Side-chain substitutions in a nanobody against a DUF4279 protein

The target is a DUF4279 domain-containing protein from Verrucomicrobiaceae.

Target sequence: MPTHTAYIYFGIQGDFDPYEFANRIKLSPDECVAKRANNPDHQIPKASLLRYAQVETFSDLIDIYELAERSIDILEPHLDSLISAIRDYDADPIFQVVLYYPVSEDISTPAFGFSKRVVSIIASTGASIDIDTYRL

Starting nanobody, numbered sequentially along the chain: QVKLEESGGGLVQAGRSLRLSCAASEHNSSIGLMGWFRQAPGKERESVAVILIISGGTSYADSVKGRFTISRDNAKKTLYLQMNSLKPEDTAVYYCAAFPNGKYRAVSWGQGTQVTVSS

Predicted starting complex, target first:
Amino acid sequence: MPTHTAYIYFGIQGDFDPYEFANRIKLSPDECVAKRANNPDHQIPKASLLRYAQVETFSDLIDIYELAERSIDILEPHLDSLISAIRDYDADPIFQVVLYYPVSEDISTPAFGFSKRVVSIIASTGASIDIDTYRL
Amino acid sequence: QVKLEESGGGLVQAGRSLRLSCAASEHNSSIGLMGWFRQAPGKERESVAVILIISGGTSYADSVKGRFTISRDNAKKTLYLQMNSLKPEDTAVYYCAAFPNGKYRAVSWGQGTQVTVSS
Repeated sequence: MPTHTAYIYFGIQGDFDPYEFANRIKLSPDECVAKRANNPDHQIPKASLLRYAQVETFSDLIDIYELAERSIDILEPHLDSLISAIRDYDADPIFQVVLYYPVSEDISTPAFGFSKRVVSIIASTGASIDIDTYRL
Repeated sequence: QVKLEESGGGLVQAGRSLRLSCAASEHNSSIGLMGWFRQAPGKERESVAVILIISGGTSYADSVKGRFTISRDNAKKTLYLQMNSLKPEDTAVYYCAAFPNGKYRAVSWGQGTQVTVSS
């Protein structure tokens, strides 16, 4: 029986000290990597990276509306400091959705979308939305 | 582009165990998910077990839950599949796969390793 996998996070990248960024927000990132920290010889990563509010699900019926609400619930108490830090560090924010589908003609893709609340909060941060889909 | 190489397959008696390994080459791509997949003769390829790279979260096909365990050694960049209590129905070519986290990036697949479970 195939299992769908999805995760959502709020991503931030740029040319700044990611530990200083994280200290501004007072929210523990799910990932915090300084520019070039993983492979200096190949300059990887090419920018500092943070992930916040990562949420995930393994289900035959994925509900992206609900998953996005869960991610936004984590961000919302820190939204003012997040917006301020994004501006002050000239950061590039992205609200990332990633979906992995099993290979089957009998299984429709999940319906996905965002509530008005989710859209409003994403917009207030200046984040773009990126959606990656992969067949398993 | 990451290169994946599976090992550890073979012929084994039902009820026994095997451990598959998948060595990942050095790469510049961000990987979001890795997994084991299998294809038996005359059947479609199916997902067996997956692991999310950042969180470590795992998911299993119902047919292998409680018998198979996916794991990863970050230092060796190696993915494992521990297969216990093997059944003849587990006979298949097993493939390792790495799914990128980024636009316009292809899924990487290994060449496969045969697992044959005899009665």

All structures and binding outcomes here are computed predictions, and none comes from an experiment.

The first candidate combines G32K in CDR1, G57I in CDR2 and P100V in CDR3. The binder's G32 grazes target Y7 and Y100, G57 grazes target E56 and F58, and P100 rests against target Y134 and forms a backbone hydrogen bond with it. The result is expected to be a far weaker binder than the start and is dropped. No reliable binding pose emerges. Larger side chains may not fit where the glycines sit, but no single substitution can be blamed.

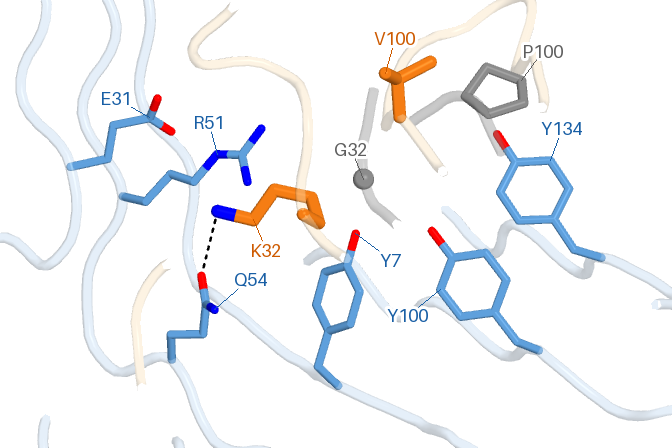
G32K and P100V near target Y7, Y100 and Y134, with old side chains gray, new ones orange and target residues blue. Here and below, any dashes link polar atoms that lie close in one sampled model; some don't hold up in repeat predictions, and the text doesn't count them.

I54G removes a CDR2 side chain that lies against target E31 and R51. A weaker binder is expected, so the starting design stays. The complex cannot be modelled with confidence. Glycine probably gives up useful packing and makes the loop more flexible.

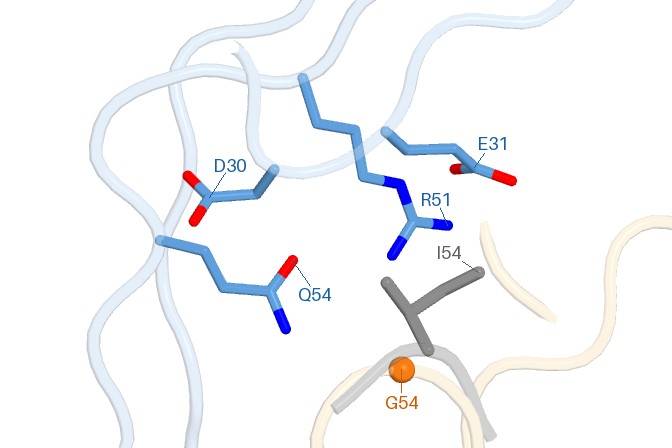
I54G beside target D30, E31, R51 and Q54.

F99D puts an acid in CDR3, replacing a ring that touches target Y100, Y134 and L136. This candidate is expected to bind about as well as the start and is not kept. The aspartate contacts and hydrogen-bonds to both tyrosines but leaves target L136. CDR1 gains contacts, while the binder's P100 and G102 lose backbone bonds to target Y134 and D132, respectively. The gains and losses plausibly cancel.

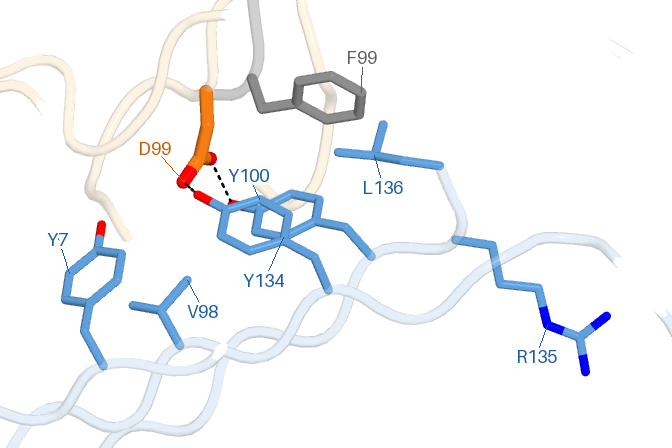
F99D among target Y100, Y134 and L136.

I54V shortens the isoleucine lying against target E31 and R51 by one carbon. The candidate is expected to be a stronger binder and becomes the best design so far. Valine touches the same residues, and the binder's K103 stops packing against target D130, so the contacts do not explain the gain. Taken with the glycine result, it suggests that this site suits a compact, branched side chain.

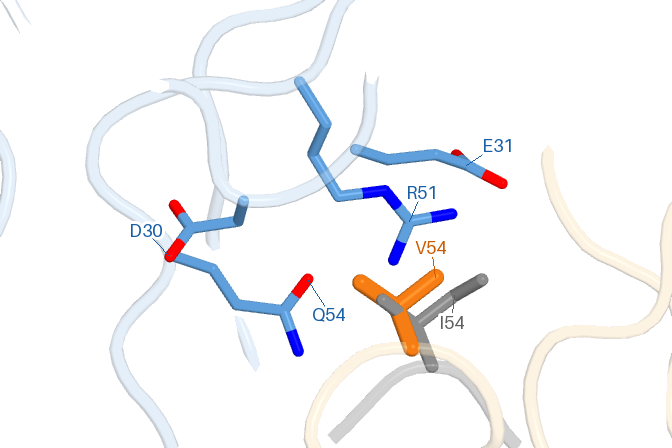
I54V beside target D30, E31, R51 and Q54.

Next come H27L in CDR1 and A106G in CDR3, at positions with no lasting target contact. Together they are expected to make a stronger binder, and both are carried forward with V54. Neither new residue settles against the target. However, the binder's S29 now hydrogen-bonds to target E31 and, through the backbone, to R51, while the backbone bond of P100 moves from target Y134 to Y100. The benefit may come from altered loop shapes, and either substitution could be responsible.

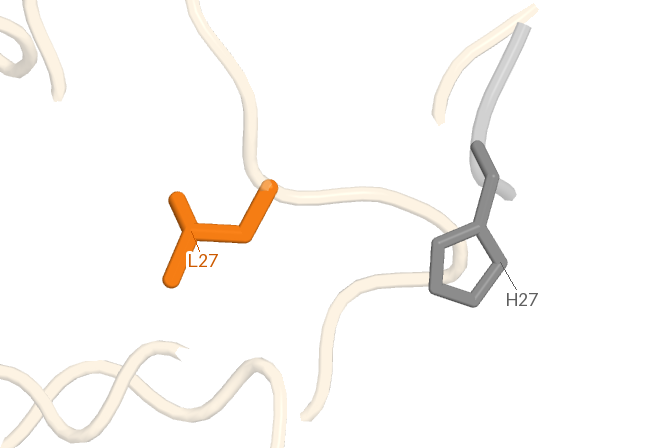
H27L, with the old binder overlaid on the new pose and no target residue near enough to draw.

S29D and N101P change the serine bonded to target E31 and R51 and a CDR3 asparagine that hydrogen-bonds to target Y7 and Y9. The pair is expected to give a far weaker binder than the best design so far and is discarded. With no dependable pose, the cause is uncertain. Aspartate may be repelled by target E31, and proline both lacks the asparagine's bonding groups and constrains the backbone.

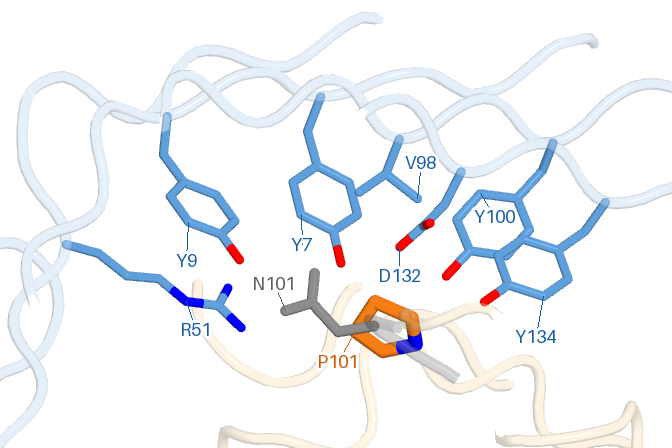
N101P near target Y7, Y9 and R51.

Another candidate alters CDR1 with L27H, S29P and S30H. Of the old residues, only S29 engages the target steadily, at E31 and R51. The expectation is a weaker binder, so none is adopted. Proline touches target I44 instead, and neither histidine finds a steady partner. Losing the serine's hydrogen bonds may contribute, though this candidate cannot separate the three effects.

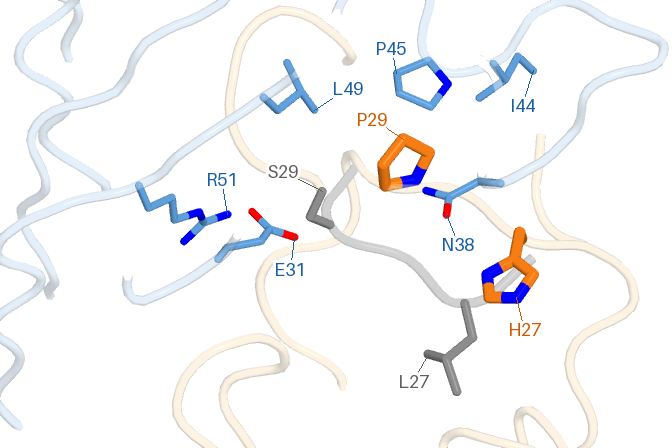
S29P and L27H, with target E31, I44 and R51.

S30H is now paired with N101E. The binder's S30 has no regular partner, while N101 bonds to target Y7 and Y9. This is expected to be about as strong a binder as the best design so far, which stays in place. Glutamate keeps the tyrosine bonds, lies against both rings and adds a salt bridge to target R51, and H30 bonds to target E31. The binder's S29, however, loses its bonds to those same charged residues, and L33 leaves target T5, which may offset the gains.

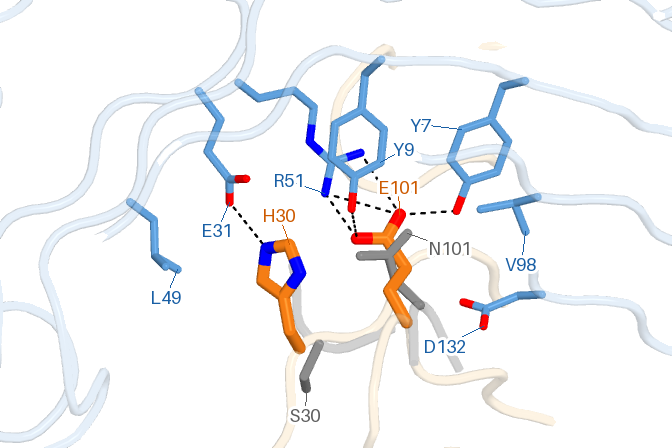
N101E and S30H, with target Y7, Y9, E31 and R51.

S29P alone replaces the serine that bonds to target E31 and R51. It is expected to yield a weaker binder, and serine is retained. Proline preserves the backbone bond to target R51 but only rests against E31, which in turn loses contact with the binder's V54. The missing hydroxyl or the stiffer backbone could account for the cost.

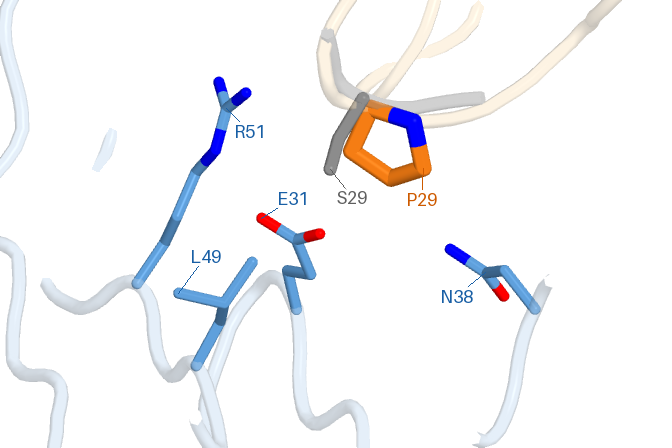
S29P near target E31, N38, L49 and R51.

P100F exchanges the CDR3 proline, which touches target Y134 and has a backbone bond to target Y100, for an aromatic residue. The candidate is expected to be a weaker binder and is set aside. The backbone bond shifts to target Y134, and the binder's R105 settles against target D132 and Y134. Meanwhile, N101 loses its bond to target Y9, and L52 its contact with target T5. A small rearrangement of the loop may leave the neighboring asparagine less well placed.

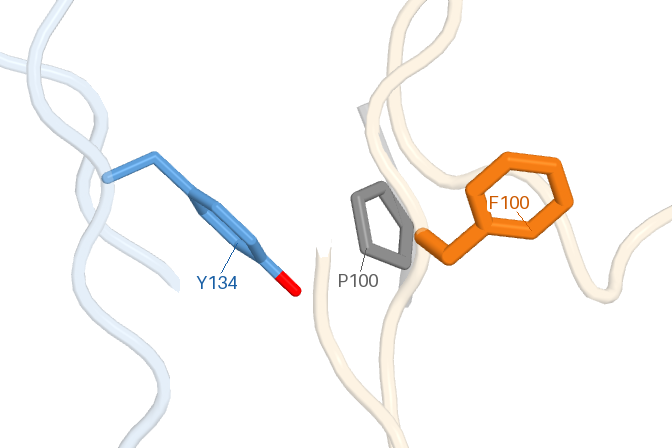
P100F beside target Y134.

F99M, N101W and K103N all fall in CDR3. Beforehand, F99 contacts target Y100, Y134 and L136, N101 bonds to target Y7 and Y9, and K103 has a backbone bond to target D132. A much weaker binder is expected, and the set is rejected. The nanobody finds no convincing placement. Tryptophan may be too bulky for the site by the tyrosines, although the other substitutions could also matter.

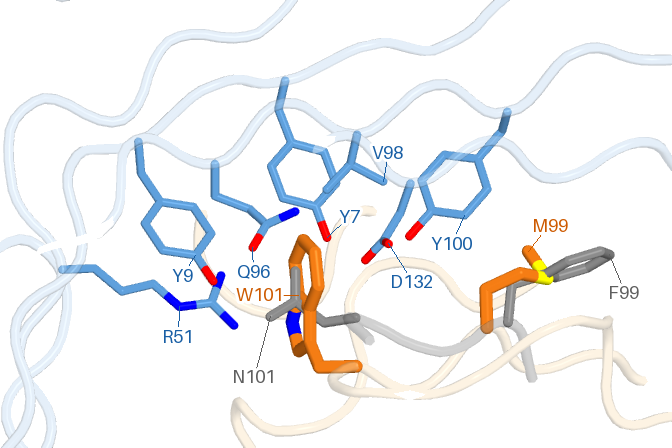
N101W and F99M, with target Y7, Y9, Y100 and D132.

S29P and P100F are then combined, replacing the serine bonded to target E31 and R51 and the proline that meets target Y100 and Y134. This candidate is expected to be a weaker binder, leaving the best design so far unchanged. The new P29 lies against target V33, N38, P45 and L49, and F100 makes a backbone bond to target Y134. The wider packing apparently does not make up for substitutions that are each unfavorable alone.

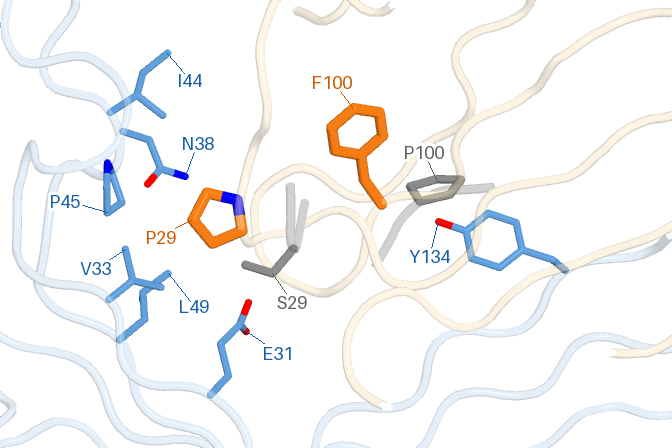
S29P and P100F, with target V33, N38, P45, L49 and Y134.

The next candidate joins S30H, P100F and N101E. The old S30 has no stable contact, P100 meets target Y100 and Y134, and N101 bonds to target Y7 and Y9. The combination is expected to be a stronger binder, and all three enter the best design so far. E101 bonds to and packs against target Y7 and Y9 and forms a salt bridge with R51. The binder's F100 and G106 make backbone bonds to target Y134, S29 switches to target N38, and H30 has no steady partner. Neither P100F alone nor the other two together gave a gain, so the substitutions seem to depend on one another. Perhaps the longer glutamate keeps hold of target Y9 in the rearranged loop where asparagine could not.

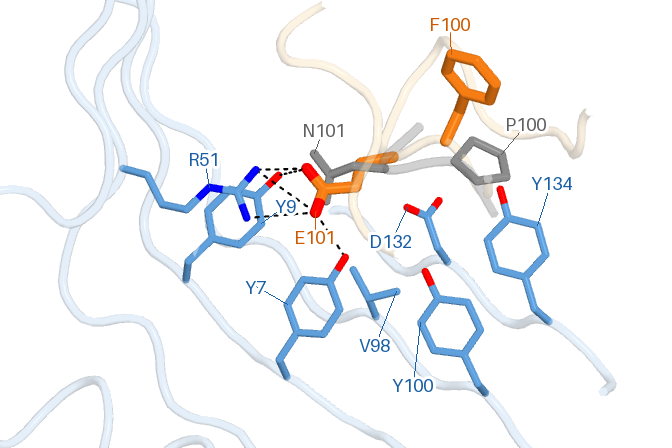
N101E and P100F, with target Y7, Y9, R51 and Y134.

V54S and G102E replace the valine now resting on target D30, E31 and R51 and a CDR3 glycine with a backbone bond to target D132. The result is expected to be a far weaker binder, and neither is kept. Serine trades the valine's packing for a hydrogen bond to target Q54. Glutamate retains the backbone bond, bonds to target Y9 and touches I94 and Q96. The lost packing, or an added negative charge near target D130 and D132, may outweigh these new contacts.

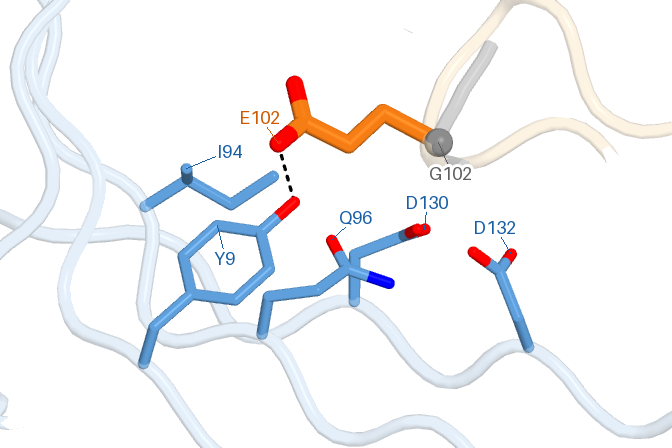
G102E among target Y9, I94, Q96, D130 and D132.

L52Q places a polar amide in CDR2, where leucine nestles against target T5, Y7, E56 and F58. This is expected to make a far weaker binder, so leucine stays. Glutamine reaches the same residues and even hydrogen-bonds to target T5. The likely problem is that burying an amide beside aromatic rings strips away its water without enough compensation.

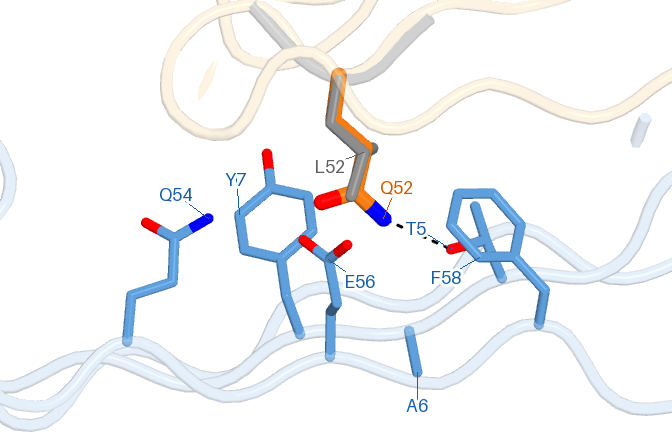
L52Q against target T5, Y7, E56 and F58.

E101T shortens and neutralizes the residue that engages target Y7, Y9 and R51. A far weaker binder is expected, and glutamate is retained. Threonine bonds to target D132 instead, giving up the tyrosine contacts and the salt bridge, and the binder's S29 loses its bond to target N38. This short, branched side chain seems unable to reach the tyrosines as asparagine and glutamate can.

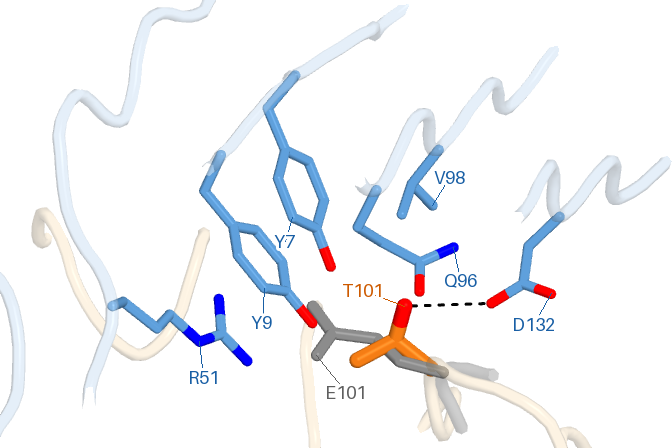
E101T near target Y7, Y9, R51 and D132.

G106Q adds a side chain to a CDR3 glycine that has a backbone bond to target Y134. The candidate is expected to be a weaker binder and is not adopted. The bond persists, so the contacts offer no explanation. The loop may simply prefer glycine's small size or flexibility.

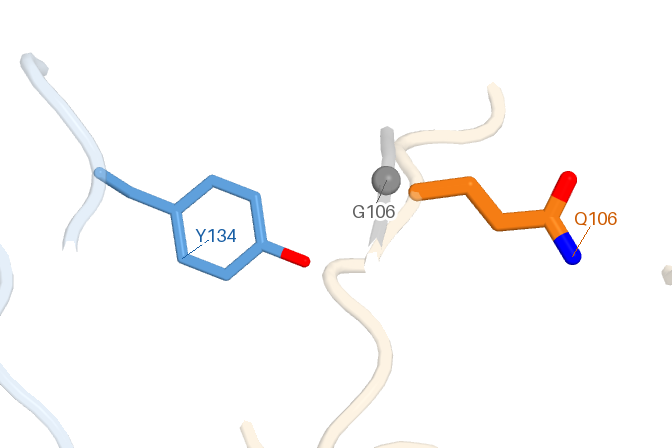
G106Q beside target Y134.

The best design overall carries H27L, S30H, I54V, P100F, N101E and A106G. It has a confidently modelled interface and is expected to be a far stronger binder than the start.

Final sequence: QVKLEESGGGLVQAGRSLRLSCAASELNSHIGLMGWFRQAPGKERESVAVILIVSGGTSYADSVKGRFTISRDNAKKTLYLQMNSLKPEDTAVYYCAAFFEGKYRGVSWGQGTQVTVSS

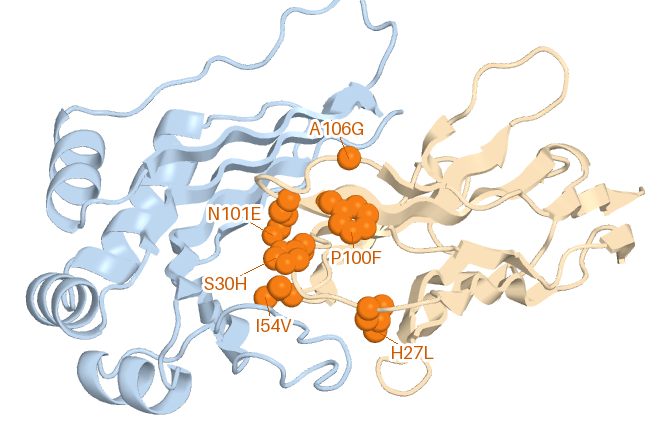
The final complex, with the target pale blue, the binder pale orange and side chains that differ from the start as orange spheres.

Against this target, the predictions favor nonpolar packing from CDR2 and well-placed polar contacts from CDR3. The clearest preferences are leucine at binder position 52, against target Y7 and F58, and valine at 54, against target D30, E31 and R51. At 101 they favor glutamate, which links target Y7, Y9 and R51, though its advantage over asparagine appears only in the design that also has H30 and F100. Serine is preferred to proline at binder position 29. Glycine suits 106 and is the safer choice at 102, where the loop makes backbone bonds to target Y134 and D132, respectively. The binder's F99 covers target Y100, Y134 and L136, although aspartate is tolerated there in the starting design. Its L33, F37, S55 and S59 complete much of the remaining interface but are never varied.

The predictions argue against glutamine at binder position 52 or 106, glycine at 54 and threonine at 101. Less certainly, they also disfavor proline or tryptophan at 101 and an acid at 102. Additional contacts alone do not promise stronger predicted binding, and a substitution that is unfavorable by itself can still belong in a favorable combination.